# Substitutions in a minibinder against a halobacterial phosphatase-domain protein

The target was a tyrosine specific protein phosphatases domain-containing protein from Halobacteria.

Target sequence: MPDVHNRESGAGAHRLAPATPDEEYVYGACSPGWHSAADRSYALADWIAVARANDIERVCSLLPGDQSPGDPEVAGYTDAFGEDNVLHAPIPDGRLACPALLKREVLPFLADAVEADERVVVHCLDGMGRTGQVLAAWLAHDRDYAPEEAIEAVEETGRQPREPVREGNASEQELRDLLTVVR

Starting binder sequence: MTRRERRFQELLEELSPEQREQFLALLDRASRGELSDEEYESLERDAEAFFETLGDDELAAVEILVNMAYSGADGRYSEALFRIYEEYRRRNR

Computed backbone of the complex, before any changes:
Amino acid sequence: MPDVHNRESGAGAHRLAPATPDEEYVYGACSPGWHSAADRSYALADWIAVARANDIERVCSLLPGDQSPGDPEVAGYTDAFGEDNVLHAPIPDGRLACPALLKREVLPFLADAVEADERVVVHCLDGMGRTGQVLAAWLAHDRDYAPEEAIEAVEETGRQPREPVREGNASEQELRDLLTVVR
Amino acid sequence: MTRRERRFQELLEELSPEQREQFLALLDRASRGELSDEEYESLERDAEAFFETLGDDELAAVEILVNMAYSGADGRYSEALFRIYEEYRRRNR
């Protein structure tokens, strides 16, 4: 049986991929420029082109102010996707997301995209830790995963939703509690 | 006005006028450049006292506001206020 997410040209560039193999709408990725050190000076334009080639319509950036390239990224996303289709929801590197940010901002933004039959990408820096957390939260919230199942499903895609635990910034229980609260 | 700016204003409206003034004053102090240790400790005490006055709905709005202030949503940026809130939440949850 074909892997639905692997049929699209450009899949895997910038770690752009669905939350799970079965997910149609919610994608994860790394930030512009993260994996393009060998690319020309147009890393943001390339990232946007790859996203658009995969029918991404909306973007949720998890980068805090100290990791965001600033105004050029904001202008580029706004020009390509439209102001209302870009969310900035910073999560500090290596930390758990704030529960209210997920419940009231991020998850509704993702759900709105799905309701509109539009693809949405969530990205942090490397596309693994903070992105993995948010994708796990999405599965728990909207795809009926138990918290541990959501974490494991995201880990099987090569992401690292347990990064805050590995880094000593949170316990396993705190991560599961976050996913329980957002369900 | 950007989506971030509109959302920031909507969240401020979930607070009373007095609470908005208090929050914005804390944000101003947090955003004025590098804080000495004494300034940081004073800000932390004042921010914590403010958080203690909030009900659950107001605290949830403030959680989002401090997060957005970290990104500079209304032209302000403050990692300090975000870190203070994060530590407060951990101690009180």

All structures and binding effects described here were predicted by computation, and none was measured.

## Design 1: Y70K

Lysine replaced binder Y70, which lay in helix 4 against target P64. Predicted affinity decreased sharply, and the starting sequence remained the template. The variant could not be placed reliably on the target. A flexible, charged chain was probably a poor substitute for an aromatic ring beside proline.

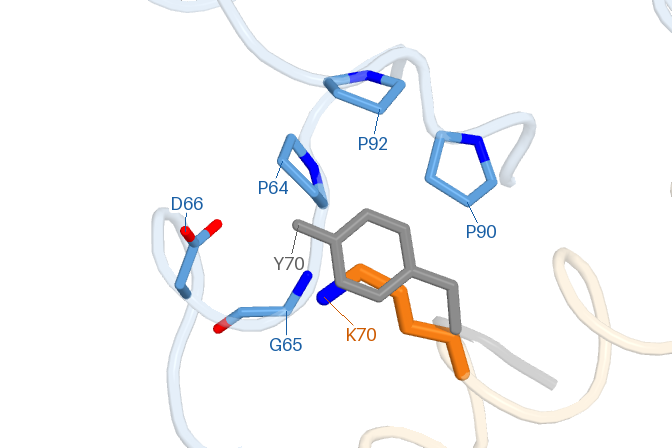
Y70K, with the old side chain gray, the new one orange, and target P64, G65, D66, P90 and P92 blue. These views use one predicted model apiece and draw its polar contacts as dashes; a bond that most other predictions lack is treated as absent in the text.

## Design 2: E63D and R83I

Binder E63, in helix 4, touched target C98 and A100 and hydrogen-bonded to the A100 backbone. R83, in helix 5, sat near the like charge of target R95. Replacing both put the design far behind in the prediction, with no dependable binding geometry. The shorter aspartate may have missed the backbone, but neither substitution was tested alone.

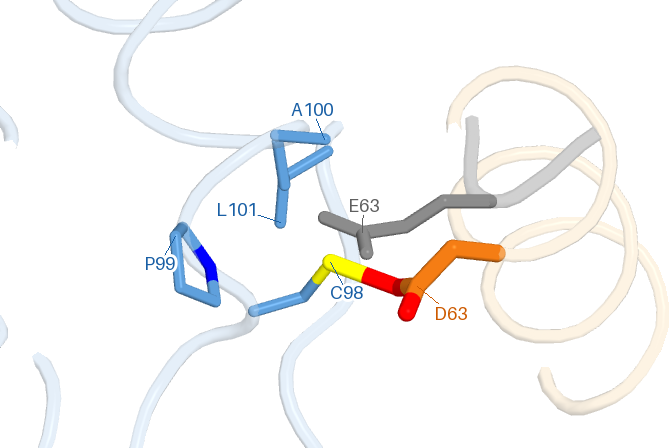
E63D beside target C98, P99, A100 and L101.

## Design 3: N67I and Y77S

In helix 4, binder N67 hydrogen-bonded to the backbone of target P90 and rested on L101, while loop residue Y77 grazed target G65 and D66. The pair was predicted to diminish binding. I67 met target P90 and C98, and S77 made no lasting contact. Either a poorly fitting branched side chain or the missing tyrosine could have been responsible.

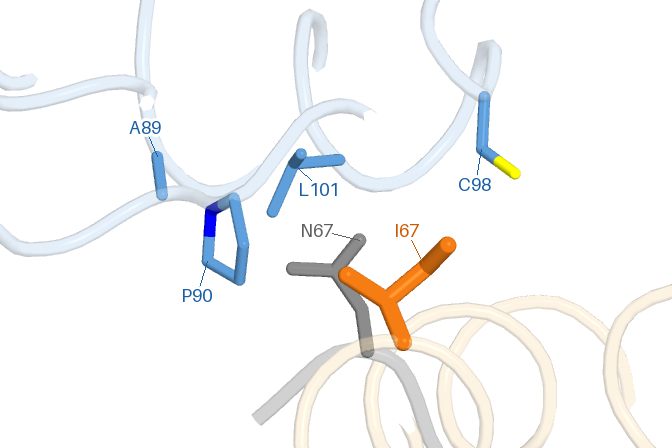
N67I among target A89, P90, C98 and L101.

## Design 4: R89E

This substitution reversed the charge of binder R89, which leaned on target C98 from helix 5. Predicted affinity was essentially unchanged, and the template was kept. E89 lost the contact, while binder R4 gained a hydrogen bond to target H88. The arginine at 89 seemed dispensable.

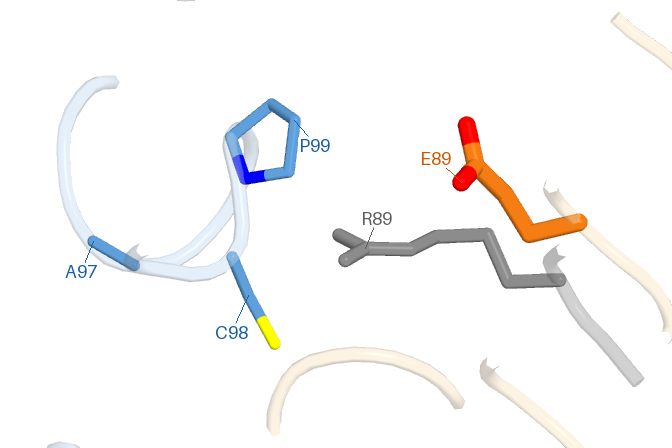
R89E near target A97, C98 and P99.

## Design 5: I64W and F82Y

Binder I64, in helix 4, nestled among target A100, L101, R104 and E105, and F82, in helix 5, touched target P92. With both enlarged, predicted affinity decreased greatly, and no reliable complex emerged. Tryptophan was plausibly too bulky for its site, although the added hydroxyl at 82 may also have mattered.

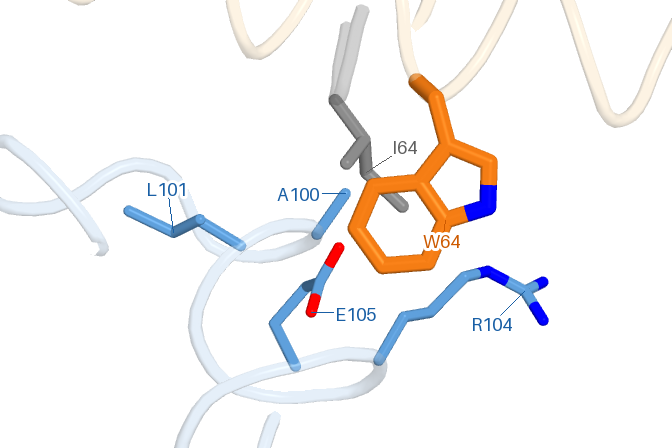
I64W among target A100, L101, R104 and E105.

## Design 6: E63Y and I64W

Here the same tryptophan accompanied a tyrosine in place of binder E63, the partner of the target's A100 backbone. This design also came out far behind in the prediction and lacked a trustworthy placement. The shared I64W suggested crowding at 64, but the loss of the glutamate offered another explanation.

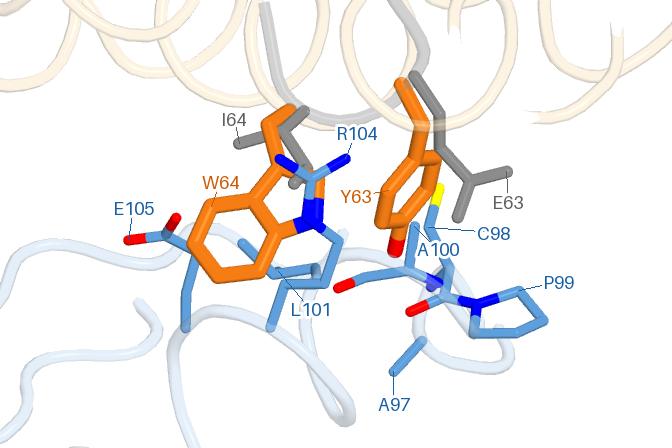
E63Y and I64W laid onto the template's pose, beside target A97 to L101, R104 and E105.

## Design 7: N67S

Serine replaced binder N67, which contacted target L101 and the P90 backbone. Predicted affinity increased greatly, and this design became the template. S67 still touched L101 but gave up the hydrogen bond. Elsewhere, binder R3 bonded to the backbone of target D84, and binder Y85 reached target C98. A smaller side chain probably let the helices settle more favorably, outweighing the lost bond.

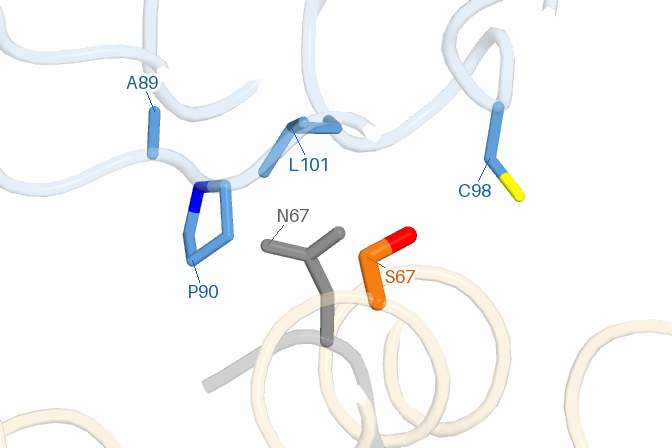
N67S among target A89, P90, C98 and L101.

## Design 8: E14R and Y85A

Binder E14, in helix 1, formed a salt bridge with target R104, and Y85, in helix 5, lay on target C98. Together the substitutions were predicted to diminish binding. R14 paired with target E105 instead, binder D57 took up R104, and A85 made no stable contact. The new salt bridges apparently did not compensate for the original pairing, the aromatic packing, or both.

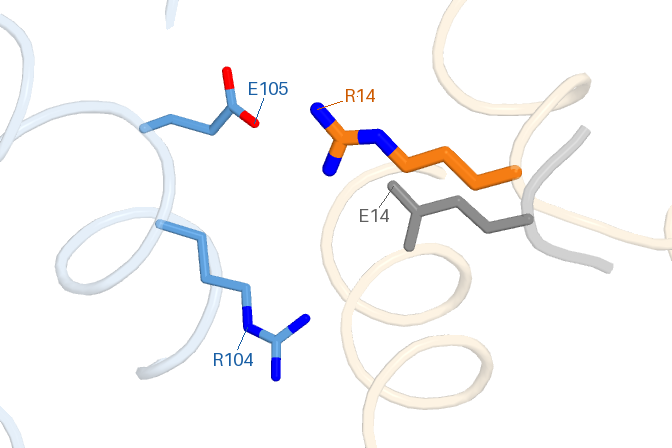
E14R beside target R104 and E105.

## Design 9: R3Y and E86Q

From helix 1, binder R3 hydrogen-bonded to target E83 and the backbones of D84 and V86. E86, in helix 5, made a salt bridge with target R95. The doubly substituted design fell behind in the prediction. Y3 rested on target L87, and Q86 only brushed R95 and its neighbors. Both substitutions removed polar interactions, so either could have carried the cost.

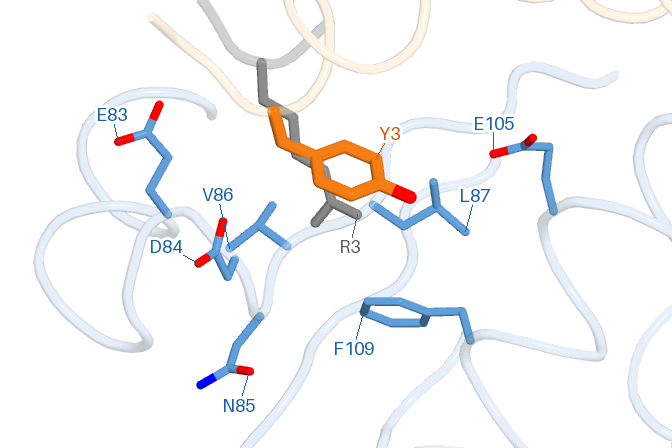
R3Y near target E83 to L87, E105 and F109.

## Design 10: A60D and S71R

In helix 4, binder A60 scarcely reached target A100 and R104, while S71 touched target P64 and P90 and shared a backbone hydrogen bond with G65. The pair was predicted to boost binding and entered the template. D60 settled against A100, and R71 kept the backbone bond while adding a salt bridge to target D66. Added packing and charge pairing were both plausible contributors.

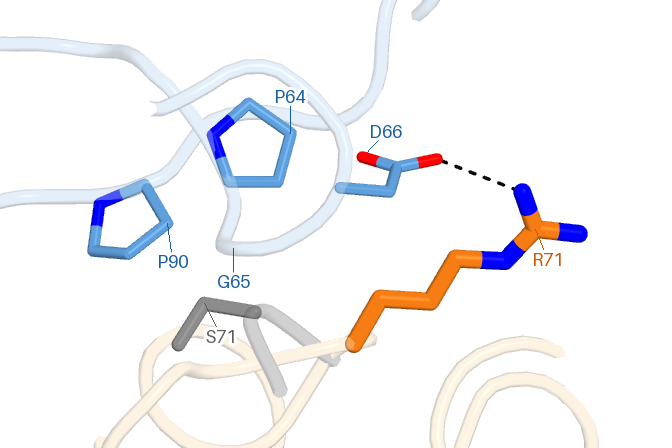
S71R beside target P64, G65, D66 and P90.

## Design 11: R4Q and M68I

Binder R4, in helix 1, lay against target H88 and hydrogen-bonded to it, whereas M68, in helix 4, just skimmed target P90. Predicted affinity decreased when both were replaced. Q4 kept the packing without the bond, and I68 found no steady partner. The lost hydrogen bond was a likely cause, though its effect was not isolated.

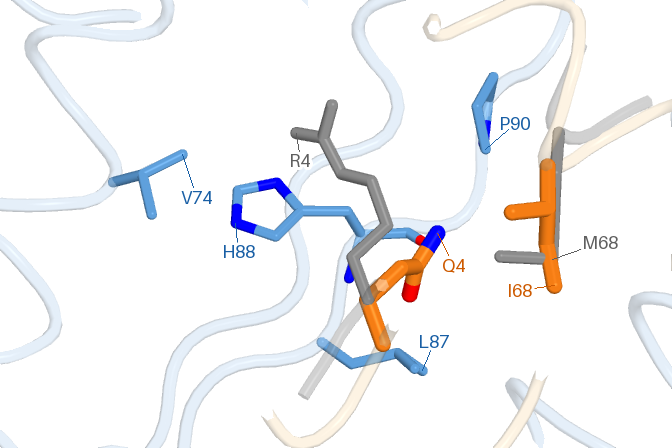
R4Q and M68I with target V74, L87, H88 and P90.

## Design 12: I64V and M68F

This design shortened binder I64, which touched target A100, L101, R104 and E105, and put a ring at the lightly engaged M68. It came out about level in the prediction and was not adopted. V64 lost R104, F68 reached target L87, L101 and E105, and binder R3 and R6 let go of target E83. Gains and losses may have cancelled.

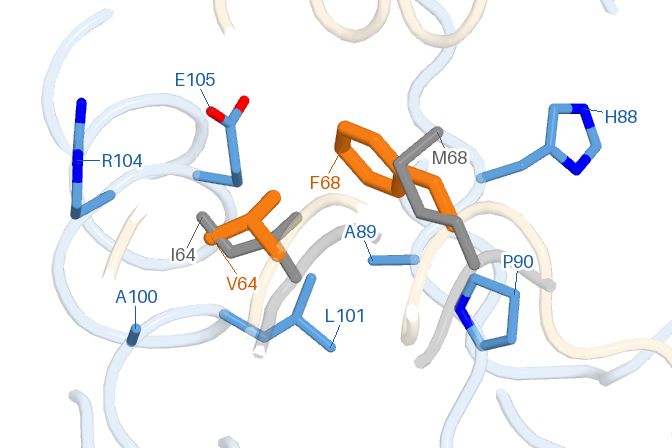
I64V and M68F near target P90, A100, L101, R104 and E105.

## Design 13: G72L and F82D

Binder G72, in a loop, grazed target G65, and F82 covered target P92 and C98. These substitutions were predicted to diminish binding severely. L72 held no contact, and D82 hardly reached P92. A carboxylate probably suited that nonpolar patch poorly, and replacing glycine may also have strained the loop.

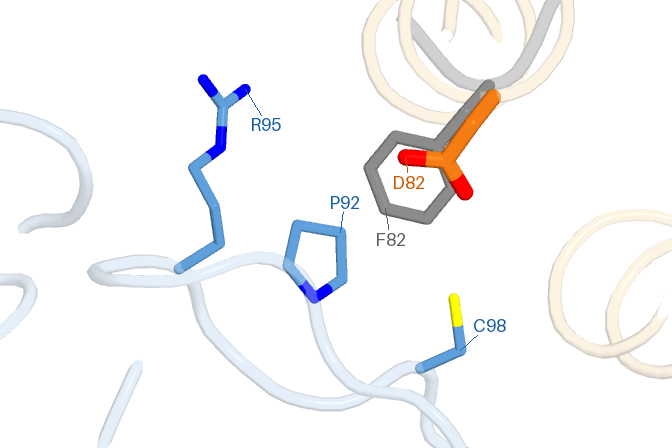
F82D beside target P92, R95 and C98.

## Design 14: M68F and R71G

Phenylalanine again replaced binder M68, near target P90, while glycine replaced R71, the partner of target G65 and D66. The design came out ahead in the prediction and became the template. F68 packed against target L87, L101 and E105. G71 made only glancing contacts, but binder Y70 took over the backbone bond to G65, and binder R3 paired with target D112.

F68 had made the same contacts in design 12 without a net gain. Its benefit may have been offset there by V64, or may have depended on glycine at 71.

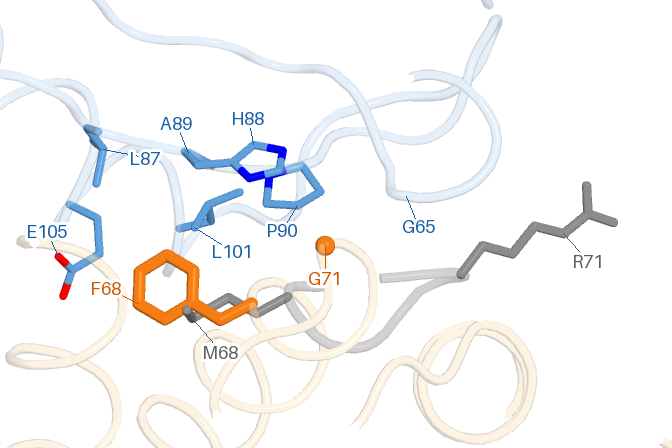
M68F and R71G with target G65, L87, P90, L101 and E105.

## Design 15: I64L and S67P

Binder I64 and S67 both touched target L101, with I64 also meeting A100, R104 and E105. Replacing them brought a large decrease in predicted affinity. The binder shifted: L64 lost E105, P67 lay on target P90, and binder R3 left target F109 and D112. Proline, which lacks a backbone amide hydrogen, probably disturbed helix 4, though leucine's shape may have contributed.

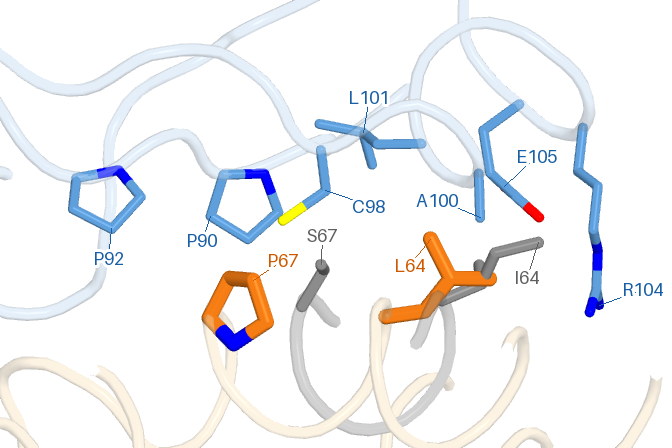
I64L and S67P near target P90, A100, L101, R104 and E105.

## Design 16: L11A

Binder L11, in helix 1, made only marginal contact with target R104 and E105. Trimming it to alanine was predicted to diminish binding. A11 had no persistent target contact, and the small interface changes did not explain the result. Leucine may have supported the binder's own helical packing.

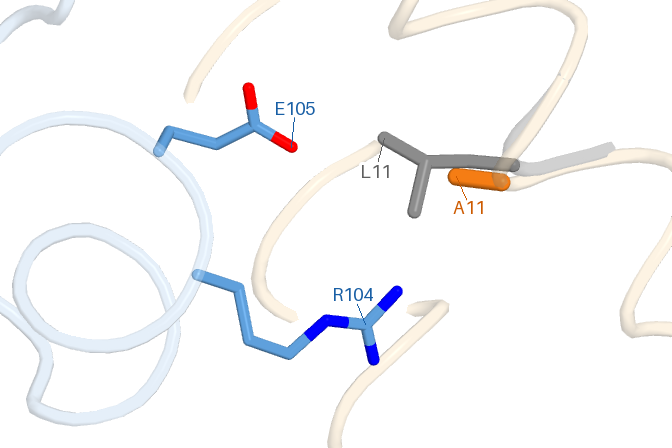
L11A near target R104 and E105.

## Design 17: Y70R

Arginine replaced binder Y70, which now spanned target P64, P90 and P92 and bonded to the G65 backbone. The design came out behind in the prediction. R70 kept the bond and touched P90 and P92 but lost P64, and binder M1 lost a hydrogen bond to target E83. As with lysine, a cationic chain seemed to fit these prolines less well than a ring.

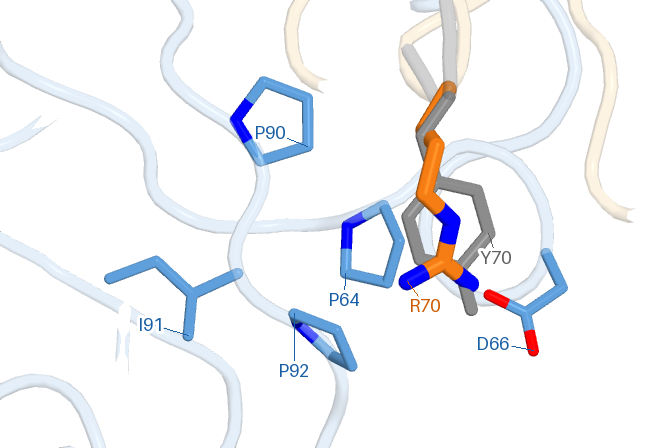
Y70R among target P64, D66, P90, I91 and P92.

## The final design: A60D, N67S, M68F and S71G

Design 14 was the best overall, with predicted affinity far above that of the starting binder.

Final sequence: MTRRERRFQELLEELSPEQREQFLALLDRASRGELSDEEYESLERDAEAFFETLGDDELDAVEILVSFAYGGADGRYSEALFRIYEEYRRRNR

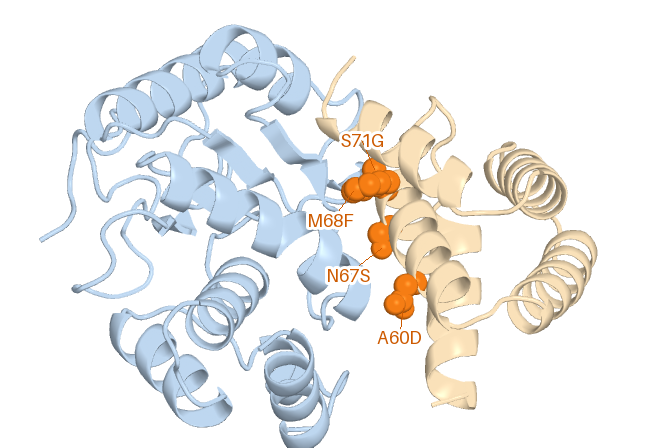
The final complex, with the target pale blue, the binder pale orange, and side chains that differ from the start as orange spheres.

## What the target wanted from a binder

The predictions favored a closely fitted helix 4. The best combination had E63 bonding to the target's A100 backbone, isoleucine at 64 and a small serine at 67 against target L101, and phenylalanine at 68 reaching target L87. D60 and G71 accompanied gains but, like F68, were never tested alone. Aromatic rings at binder 70 and 82 appeared to suit the surface formed by target P64, P90, P92 and C98.

Around this center, the favored designs kept complementary polar partners: binder R3 with target D84 and D112, binder R4 with target H88, and binder E14 and E86 with target R104 and R95, respectively. Leucine was preferred to alanine at binder 11 despite its slight contact.

The predictions argued directly against lysine or arginine at binder 70. Paired substitutions also cautioned against tryptophan at 64, isoleucine or proline at 67, aspartate at 82, and shortening or enlarging E63.